# Side-chain changes in a minibinder against TonB

The binder covered a surface of strands and loops on the energy transducer TonB from Burkholderiales, where nonpolar side chains and exposed backbone lay among charged residues. The starting design, a 63-residue minibinder, met this surface with two helices. All structures and effects reported here were computed, not measured.

Target sequence: MKIRRIVLLACCAVAACSTPTPGGKKGDEVGKKSDERVGSSNSLTLNGYKRELAQHLCGRNASKVYAERPQALLRSVIVLKYSMNGEGKLLRSEVLRSNHDKVTENIALASISNAAPFPKPSSLLVKNGKLEITETWLFNDDGRFQLRTIAQPQMSE

Starting binder sequence: QSSEEKMKELMKMLKRMMKYMKMYMEVKKENEGNASEEDKELMKLLMRWIKNYMIEFKKLAKQ

Co-folded model of the target and the binder:
């Protein structure tokens, strides 16, 4: 009975709220349109798409991501499973495996919500209208993360 | 670093180490010896992270 499903509900609520239409008045929509214009992926393989997704997730969560090698003493490791439809819309996310750090679990779940919608996946990857992705969050002690798919090798010393 | 601060740090390390051990045992139990390559790699990483914490715990405890 964890609050993991609250993140999914919050995502639905955000999706249900119409965005205000301030765009017509701003001359330059700096860093704003990323939410609705993620484009389509050219990746025909799951591994290629997962790499693109990891880059997208990190770009949408830049203030919470570290670029350095993961620390030897990781605060937490969170494996999430999430699914999207053929348009890249988030359908569901859940904690698959965790070392049970609730704060970073919630950060990981929020990072998925913050990055939706995703680049549209190739129809070759979508099965029964759905694509499931597994990804691993590697949290440093300061609460910033990197994704295992694109992370540098961990520090050994 | 005061004795109290040192003890808090040691307890934090122990707690994290125990959480990684729990995670390792969960993955092992779910696979029952037929682990996917992904889960095999995760188990290797978890053992490395537990070892890293044991080493650092011992260093701090000696100070």
């Amino acid at each position: 009975m964890k609050i993991r499903r609250i993140v999914l509900l919050a995502c639905c609520a955000v999706a249900a709220c119409s965005t205000p239409t301030p765009g017509g008045k701003k001359g330059d929509e700096v860093g704003k349109k990323s939410d609705e214009r993620v484009g389509s992926s050219n990746s025909l393989t799951l591994n290629g798409y997962k790499r693109e997704l990891a880059q997208h997730l990190c770009g949408r969560n830049a203030s919470k991501v570290y670029a350095e090698r993961p620390q030897a003493l990781l605060r937490s490791v969170i494996v999430l499973k999430y699914s999207m439809n053929g348009e890249g819309k988030l359908l569901r996310s859940e904690v698959l495996r965790s070392n049970h750090d609730k704060v970073t679990e919630n950060i990981a779940l929020a990072s998925i919500s913050n990055a939706a919608p995703f680049p549209k996946p190739s129809s070759l990857l979508v099965k029964n209208g759905k694509l499931e992705i597994t990804e691993t969050w590697l949290f440093n002690d300061d609460g910033r993360f990197q994704l295992r798919t694109i992370a540098q090798p961990q520090m050994s010393e | 670093q005061s004795s109290e601060e040192k003890m808090k740090e040691l307890m934090k390390m122990l707690k994290r180490m125990m959480k990684y051990m729990k995670m390792y045992m969960e993955v092992k139990k779910e696979n029952e010896g037929n682990a996917s390559e992904e889960d095999k790699e995760l188990m290797k990483l978890l053992m490395r992270w537990i070892k890293n914490y044991m080493i650092e715990f011992k260093k701090l405890a000696k100070q």

Each variant carried one mutation in the binder and was compared with the running best, initially the starting design.

## Leucine in place of Glu30

With leucine in place of Glu30, in the first helix, predicted binding was essentially unchanged. The glutamate had formed a salt bridge with target Arg97, which the leucine only grazed. The charge pair therefore appeared dispensable, and the starting design remained the running best.

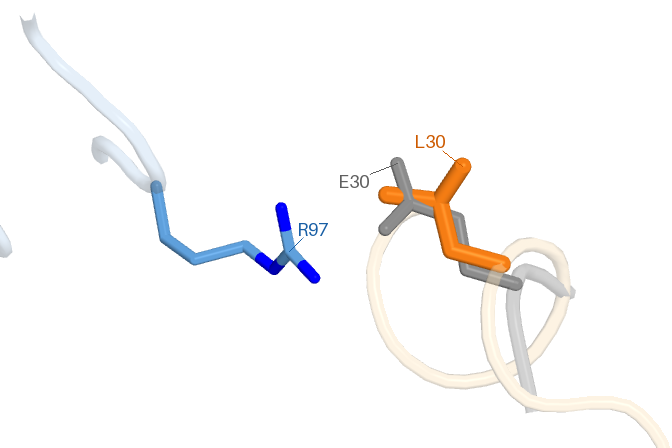
Leucine in place of Glu30 near target Arg97, with the old side chain in gray, the new one in orange and the target in blue. Each close-up shows one of several predicted models, with close polar atoms joined by dashes; the description keeps to bonds found in a majority of the models.

## Glutamine in place of Asn52

Glutamine in place of Asn52, in the second helix, lowered predicted affinity and was dropped. The asparagine had hydrogen-bonded to the backbone of target Ala72. Glutamine, longer by a methylene, lay against Ala72 and Leu73 but bonded to the backbone of Ser156 instead. The shorter amide probably had the better reach for Ala72.

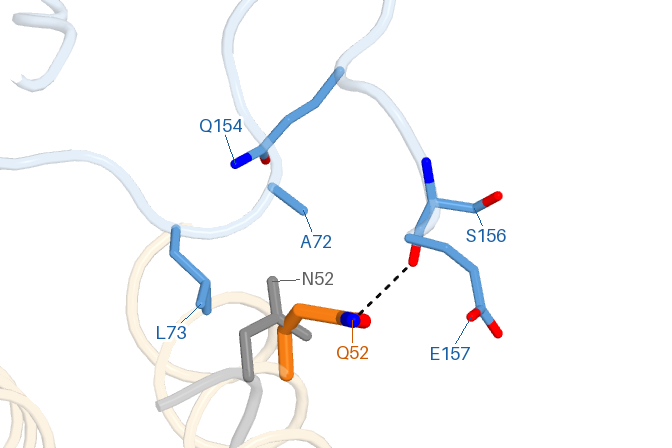
Glutamine in place of Asn52, with target Ala72, Leu73 and Ser156.

## Leucine in place of Tyr20

Leucine in place of Tyr20, in the first helix, left predicted binding about the same and was not kept. The tyrosine had hydrogen-bonded to the backbone of target Leu74 and Ser76 and touched Val77 and Asn99. Leucine retained only the Asn99 contact, and binder Trp49 lost its hydrogen bond to target Gln154. The contacts did not explain why these losses cost so little.

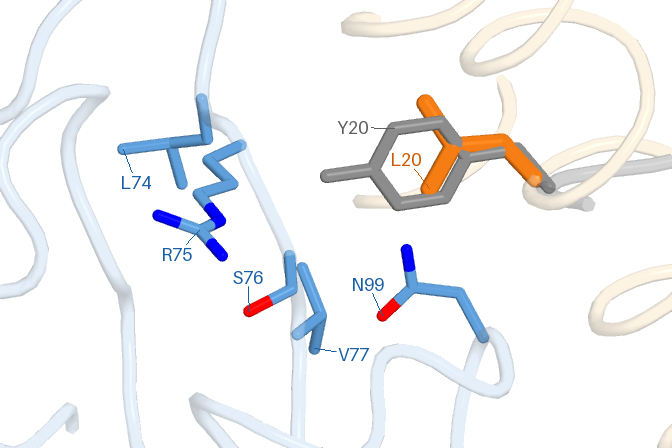
Leucine in place of Tyr20, with target Leu74, Ser76, Val77 and Asn99.

## Serine in place of Glu56

Predicted affinity was higher with serine in place of Glu56, in the second helix, and this variant became the running best. Both residues rested against target Leu73, so no new contact accounted for the gain. A small, neutral side chain may have fitted more easily beside that leucine and the nearby acidic Glu157.

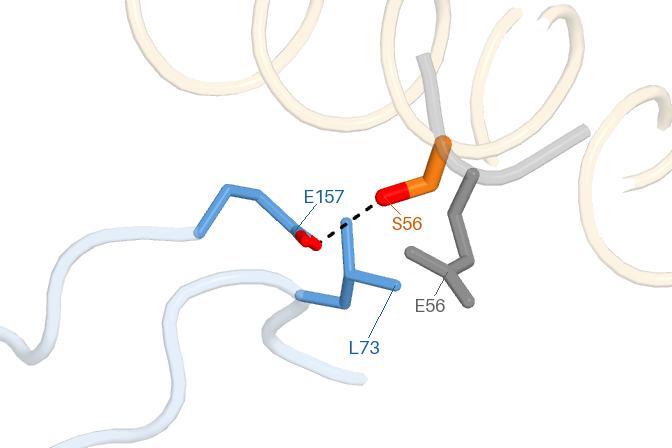
Serine in place of Glu56, with target Leu73 and Glu157.

## Tryptophan in place of Glu41

Tryptophan in place of Glu41, in the second helix, reduced predicted binding and was discarded. Whereas the glutamate had only brushed target Arg148, the indole lay against both Arg148 and Thr136. Binder Leu45 lost its own contact with Arg148, suggesting that the large ring displaced existing packing.

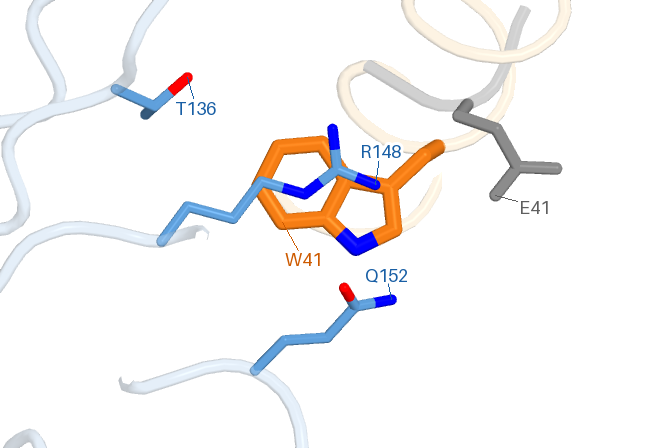
Tryptophan in place of Glu41, with target Thr136, Arg148 and Gln152.

## Arginine in place of Lys59

Arginine in place of Lys59, late in the second helix, made little difference to predicted affinity and was not adopted. The lysine had made marginal contact with target Glu157, and the arginine had no consistent partner. Neither positive side chain seemed to contribute much at this edge.

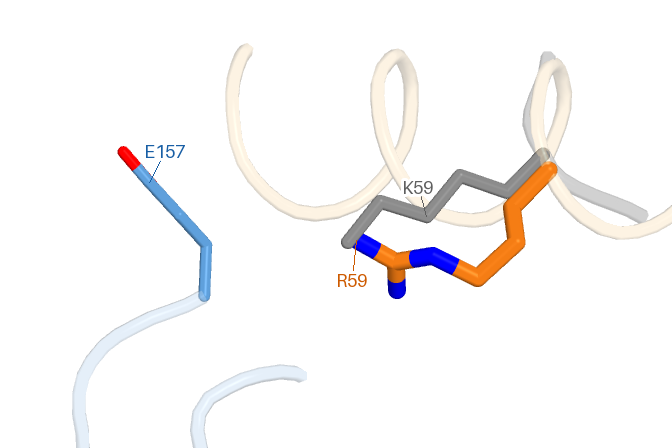
Arginine in place of Lys59, with target Glu157.

## Leucine in place of Ser56

With leucine in place of Ser56, predicted affinity was far lower, so the serine stayed. Leucine kept the contact with target Leu73 and added one with Glu157. However, binder Tyr20 and Asn52 lost their hydrogen bonds to the backbone of target Ser76 and Ala72, respectively. Since serine had also outperformed glutamate, the position appeared to have little room for a larger residue.

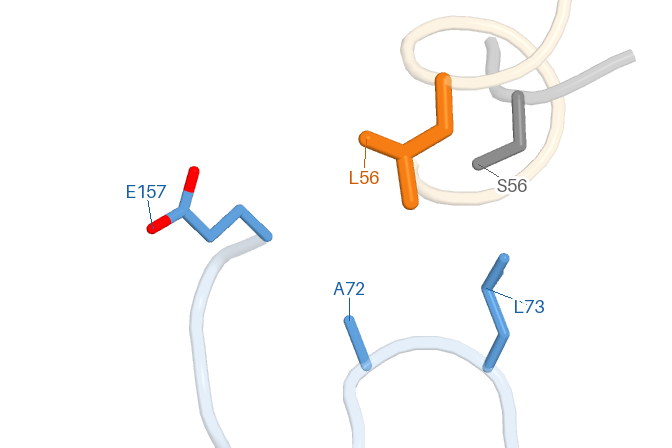
Leucine in place of Ser56, with target Ala72, Leu73 and Glu157.

## Isoleucine in place of Leu45

Predicted binding was reduced by isoleucine in place of Leu45, in the second helix, and the leucine was retained. Both isomers touched target Arg148, but binder Trp49 lost its contact with Leu138 and its hydrogen bond to Gln154. New contacts elsewhere, including a salt bridge from binder Glu38 to target Lys50, did not compensate. Branching close to the backbone may have disturbed the packing one helical turn away.

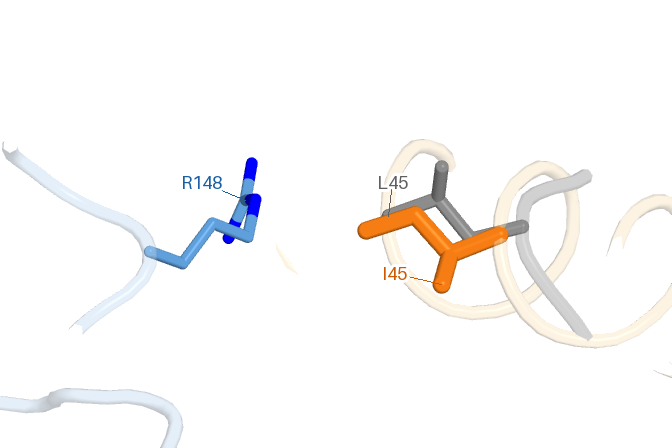
Isoleucine in place of Leu45, with target Arg148.

## Glutamine in place of Met13

Glutamine in place of Met13, in the first helix, had no clear effect on predicted binding and was set aside. Each side chain only skimmed target Leu73, which probably explained why a polar residue served as well as a nonpolar one.

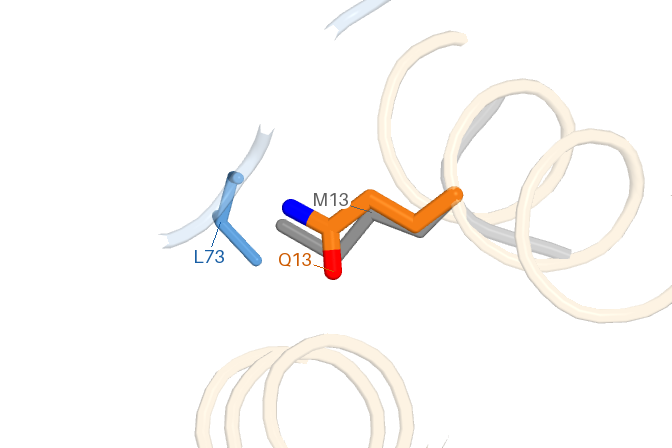
Glutamine in place of Met13, with target Leu73.

## Lysine in place of Met23

Lysine in place of Met23, in the first helix, sharply reduced predicted binding and was rejected. The methionine had nestled against target Arg97, Ser98 and Asn99. The variant could not be placed on the target reliably, leaving its contacts unknown. Burying a positive charge beside Arg97 was a plausible cause.

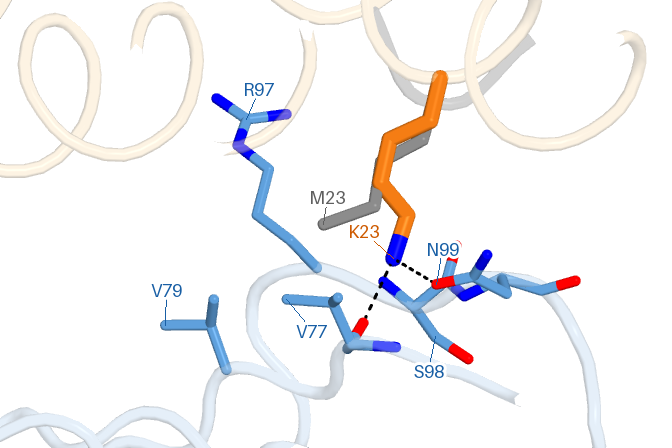
Lysine in place of Met23, with target Val77, Val79, Arg97, Ser98 and Asn99.

## Methionine in place of Glu30

Predicted affinity held about level with methionine in place of Glu30, and the running best stood. Packing against target Arg97 replaced the salt bridge, while binder Lys12 gained a salt bridge to target Asp141. As with leucine, the position did not seem to need a charge.

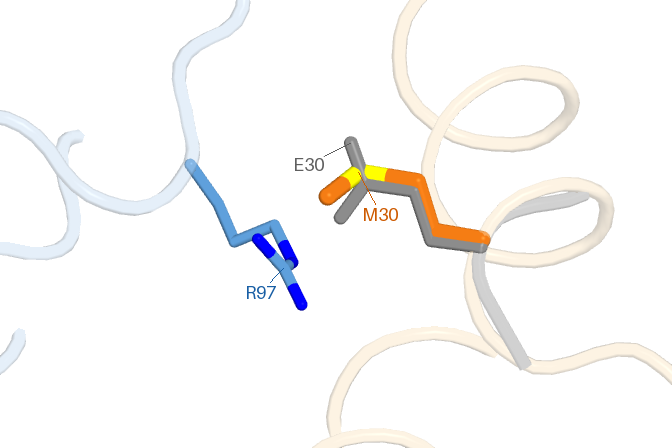
Methionine in place of Glu30, with target Arg97.

## Histidine in place of Asn52

Histidine in place of Asn52 gave much lower predicted affinity and was not carried forward. The ring still touched target Ala72 but made no hydrogen bond to its backbone. Gains elsewhere, including a bond from binder Tyr53 to the backbone of target Leu73, did not offset this. Both replacements for Asn52 had lost the Ala72 bond, pointing to it as the likely value of the asparagine.

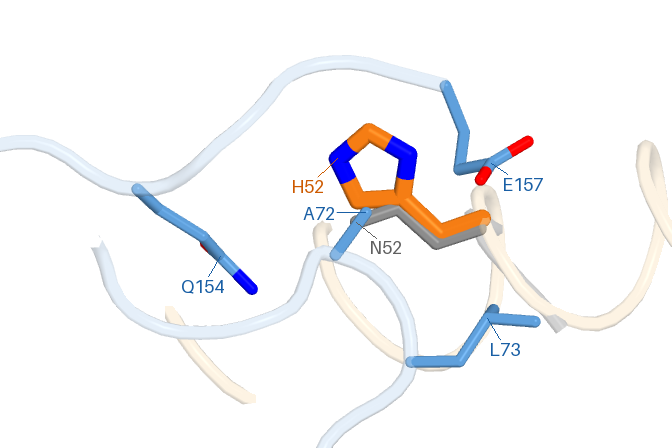
Histidine in place of Asn52, with target Ala72, Leu73, Gln154 and Glu157.

## Phenylalanine in place of Arg16

Predicted binding was greatly reduced with phenylalanine in place of Arg16, in the first helix, so the arginine remained. It had formed a salt bridge with target Asp141 and lain against Arg75 despite their like charges. Phenylalanine lost the bridge and scarcely reached Arg75. Other contacts also shifted, with binder Glu26 losing its hydrogen bond to target His100 and Leu42 its contact with Arg97. The pairing with Asp141 apparently outweighed any repulsion from Arg75.

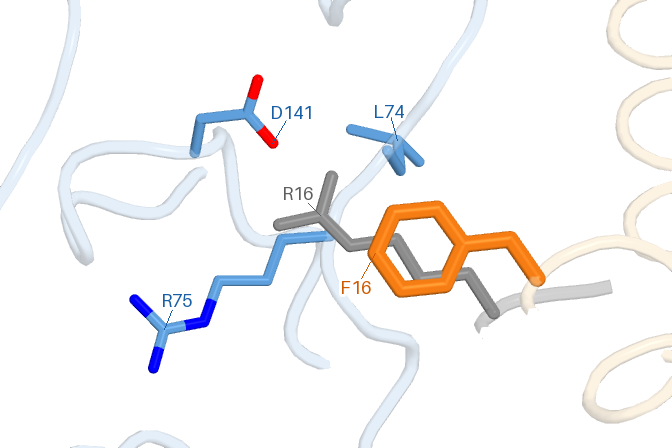
Phenylalanine in place of Arg16, with target Leu74, Arg75 and Asp141.

## Glutamine in place of Trp49

Glutamine in place of Trp49, in the second helix, greatly improved predicted binding, and this variant, which retained Ser56, became the running best. The tryptophan had covered target Leu74, Val77 and Leu138 and hydrogen-bonded to Gln154. Glutamine kept the Leu74 contact and hydrogen-bonded to the backbone of Ala72 and Leu74, as suits an amide that can both donate and accept.

Binder Met23 and Leu45 now reached target Val77, and Glu38 paired with target Lys50, while the Glu26 bond to His100 and the Leu45 contact with Arg148 were lost. The smaller side chain probably satisfied the loop backbone while letting the helices settle against Val77.

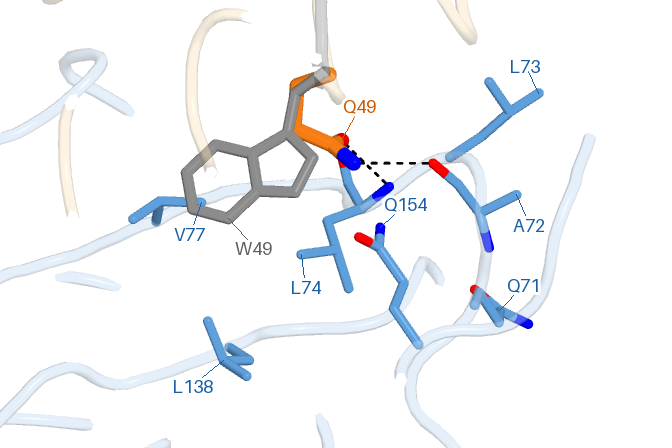
Glutamine in place of Trp49, with target Ala72, Leu74, Val77, Leu138 and Gln154.

## Alanine in place of Asn31

With alanine in place of Asn31, in the first helix, predicted affinity scarcely moved, and the mutation was not kept. The asparagine had been only in glancing contact with target Arg97, and alanine made no lasting contact, consistent with a peripheral position.

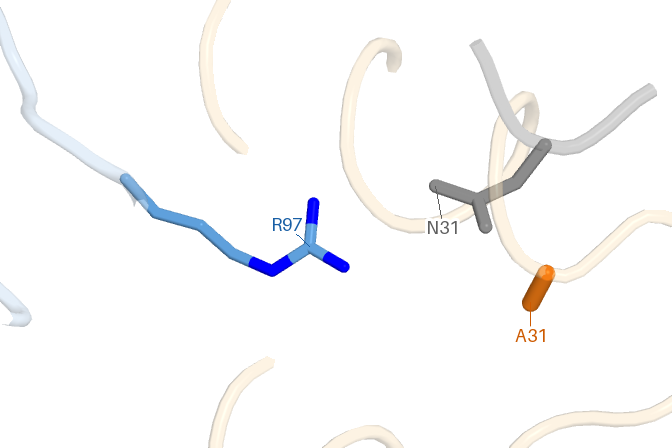
Alanine in place of Asn31, with target Arg97.

## Phenylalanine in place of Tyr20

Phenylalanine in place of Tyr20 left predicted binding largely unchanged, and the tyrosine stayed. The ring still lay against target Ser76, Val77 and Asn99, but without the hydroxyl the bonds to the Leu74 and Ser76 backbone disappeared. Together with the leucine variant, this suggested that those bonds added little net benefit.

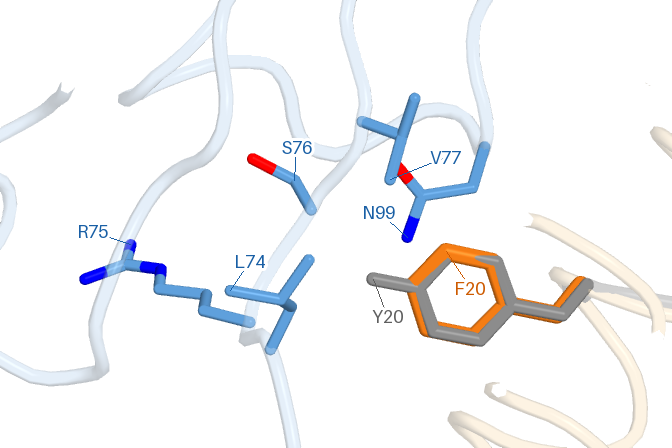
Phenylalanine in place of Tyr20, with target Leu74, Ser76, Val77 and Asn99.

## Aspartate in place of Glu30

Aspartate in place of Glu30 gave similar predicted affinity and was not adopted. The shorter acid preserved the salt bridge with target Arg97. Acidic and nonpolar residues had thus performed alike here, perhaps because an exposed charge pair gains little over contact with water.

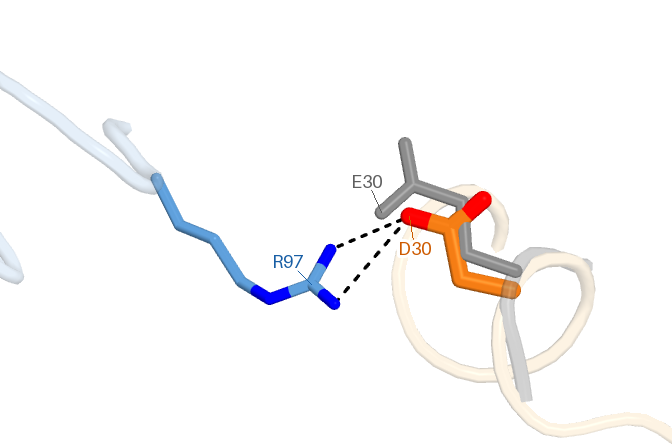
Aspartate in place of Glu30, with target Arg97.

## The resulting design and what the target favored

The best design overall carried serine in place of Glu56 and glutamine in place of Trp49. Its predicted affinity was far higher than that of the starting design, and its interface was modelled with confidence.

Final binder sequence: QSSEEKMKELMKMLKRMMKYMKMYMEVKKENEGNASEEDKELMKLLMRQIKNYMISFKKLAKQ

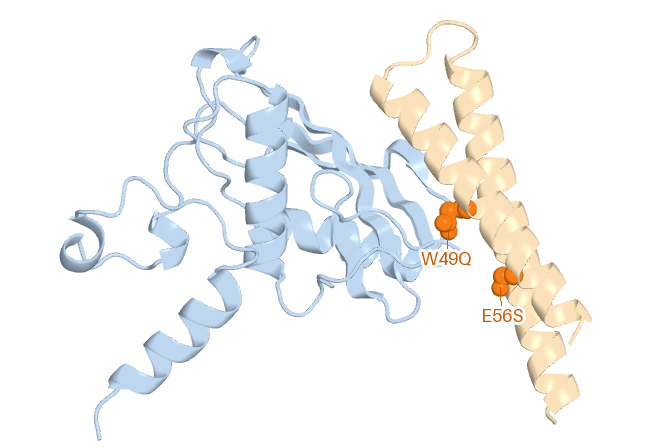
The final complex, with the target in pale blue, the binder in pale orange and the side chains that differ from the start as orange spheres.

The predictions favored amides that reached the exposed backbone of the target loop: glutamine at binder position 49 for Ala72 and Leu74, and asparagine at 52 for Ala72. They also favored a small residue at 56 beside target Leu73, arginine at 16 opposite Asp141, methionine at 23 against Val77 and Arg97 to Asn99, and leucine over isoleucine at 45. Binder Tyr53, Asp39, Leu42 and Leu46 also lined the interface but were untested. Positions 13, 20, 30, 31 and 59 tolerated the replacements tried.

The predictions disfavored bulk at binder positions 41, 49, 52 and 56, a positive charge at 23, and an aromatic ring in place of Arg16. On this surface, they rewarded well-placed backbone hydrogen bonds and a close fit more than larger side chains.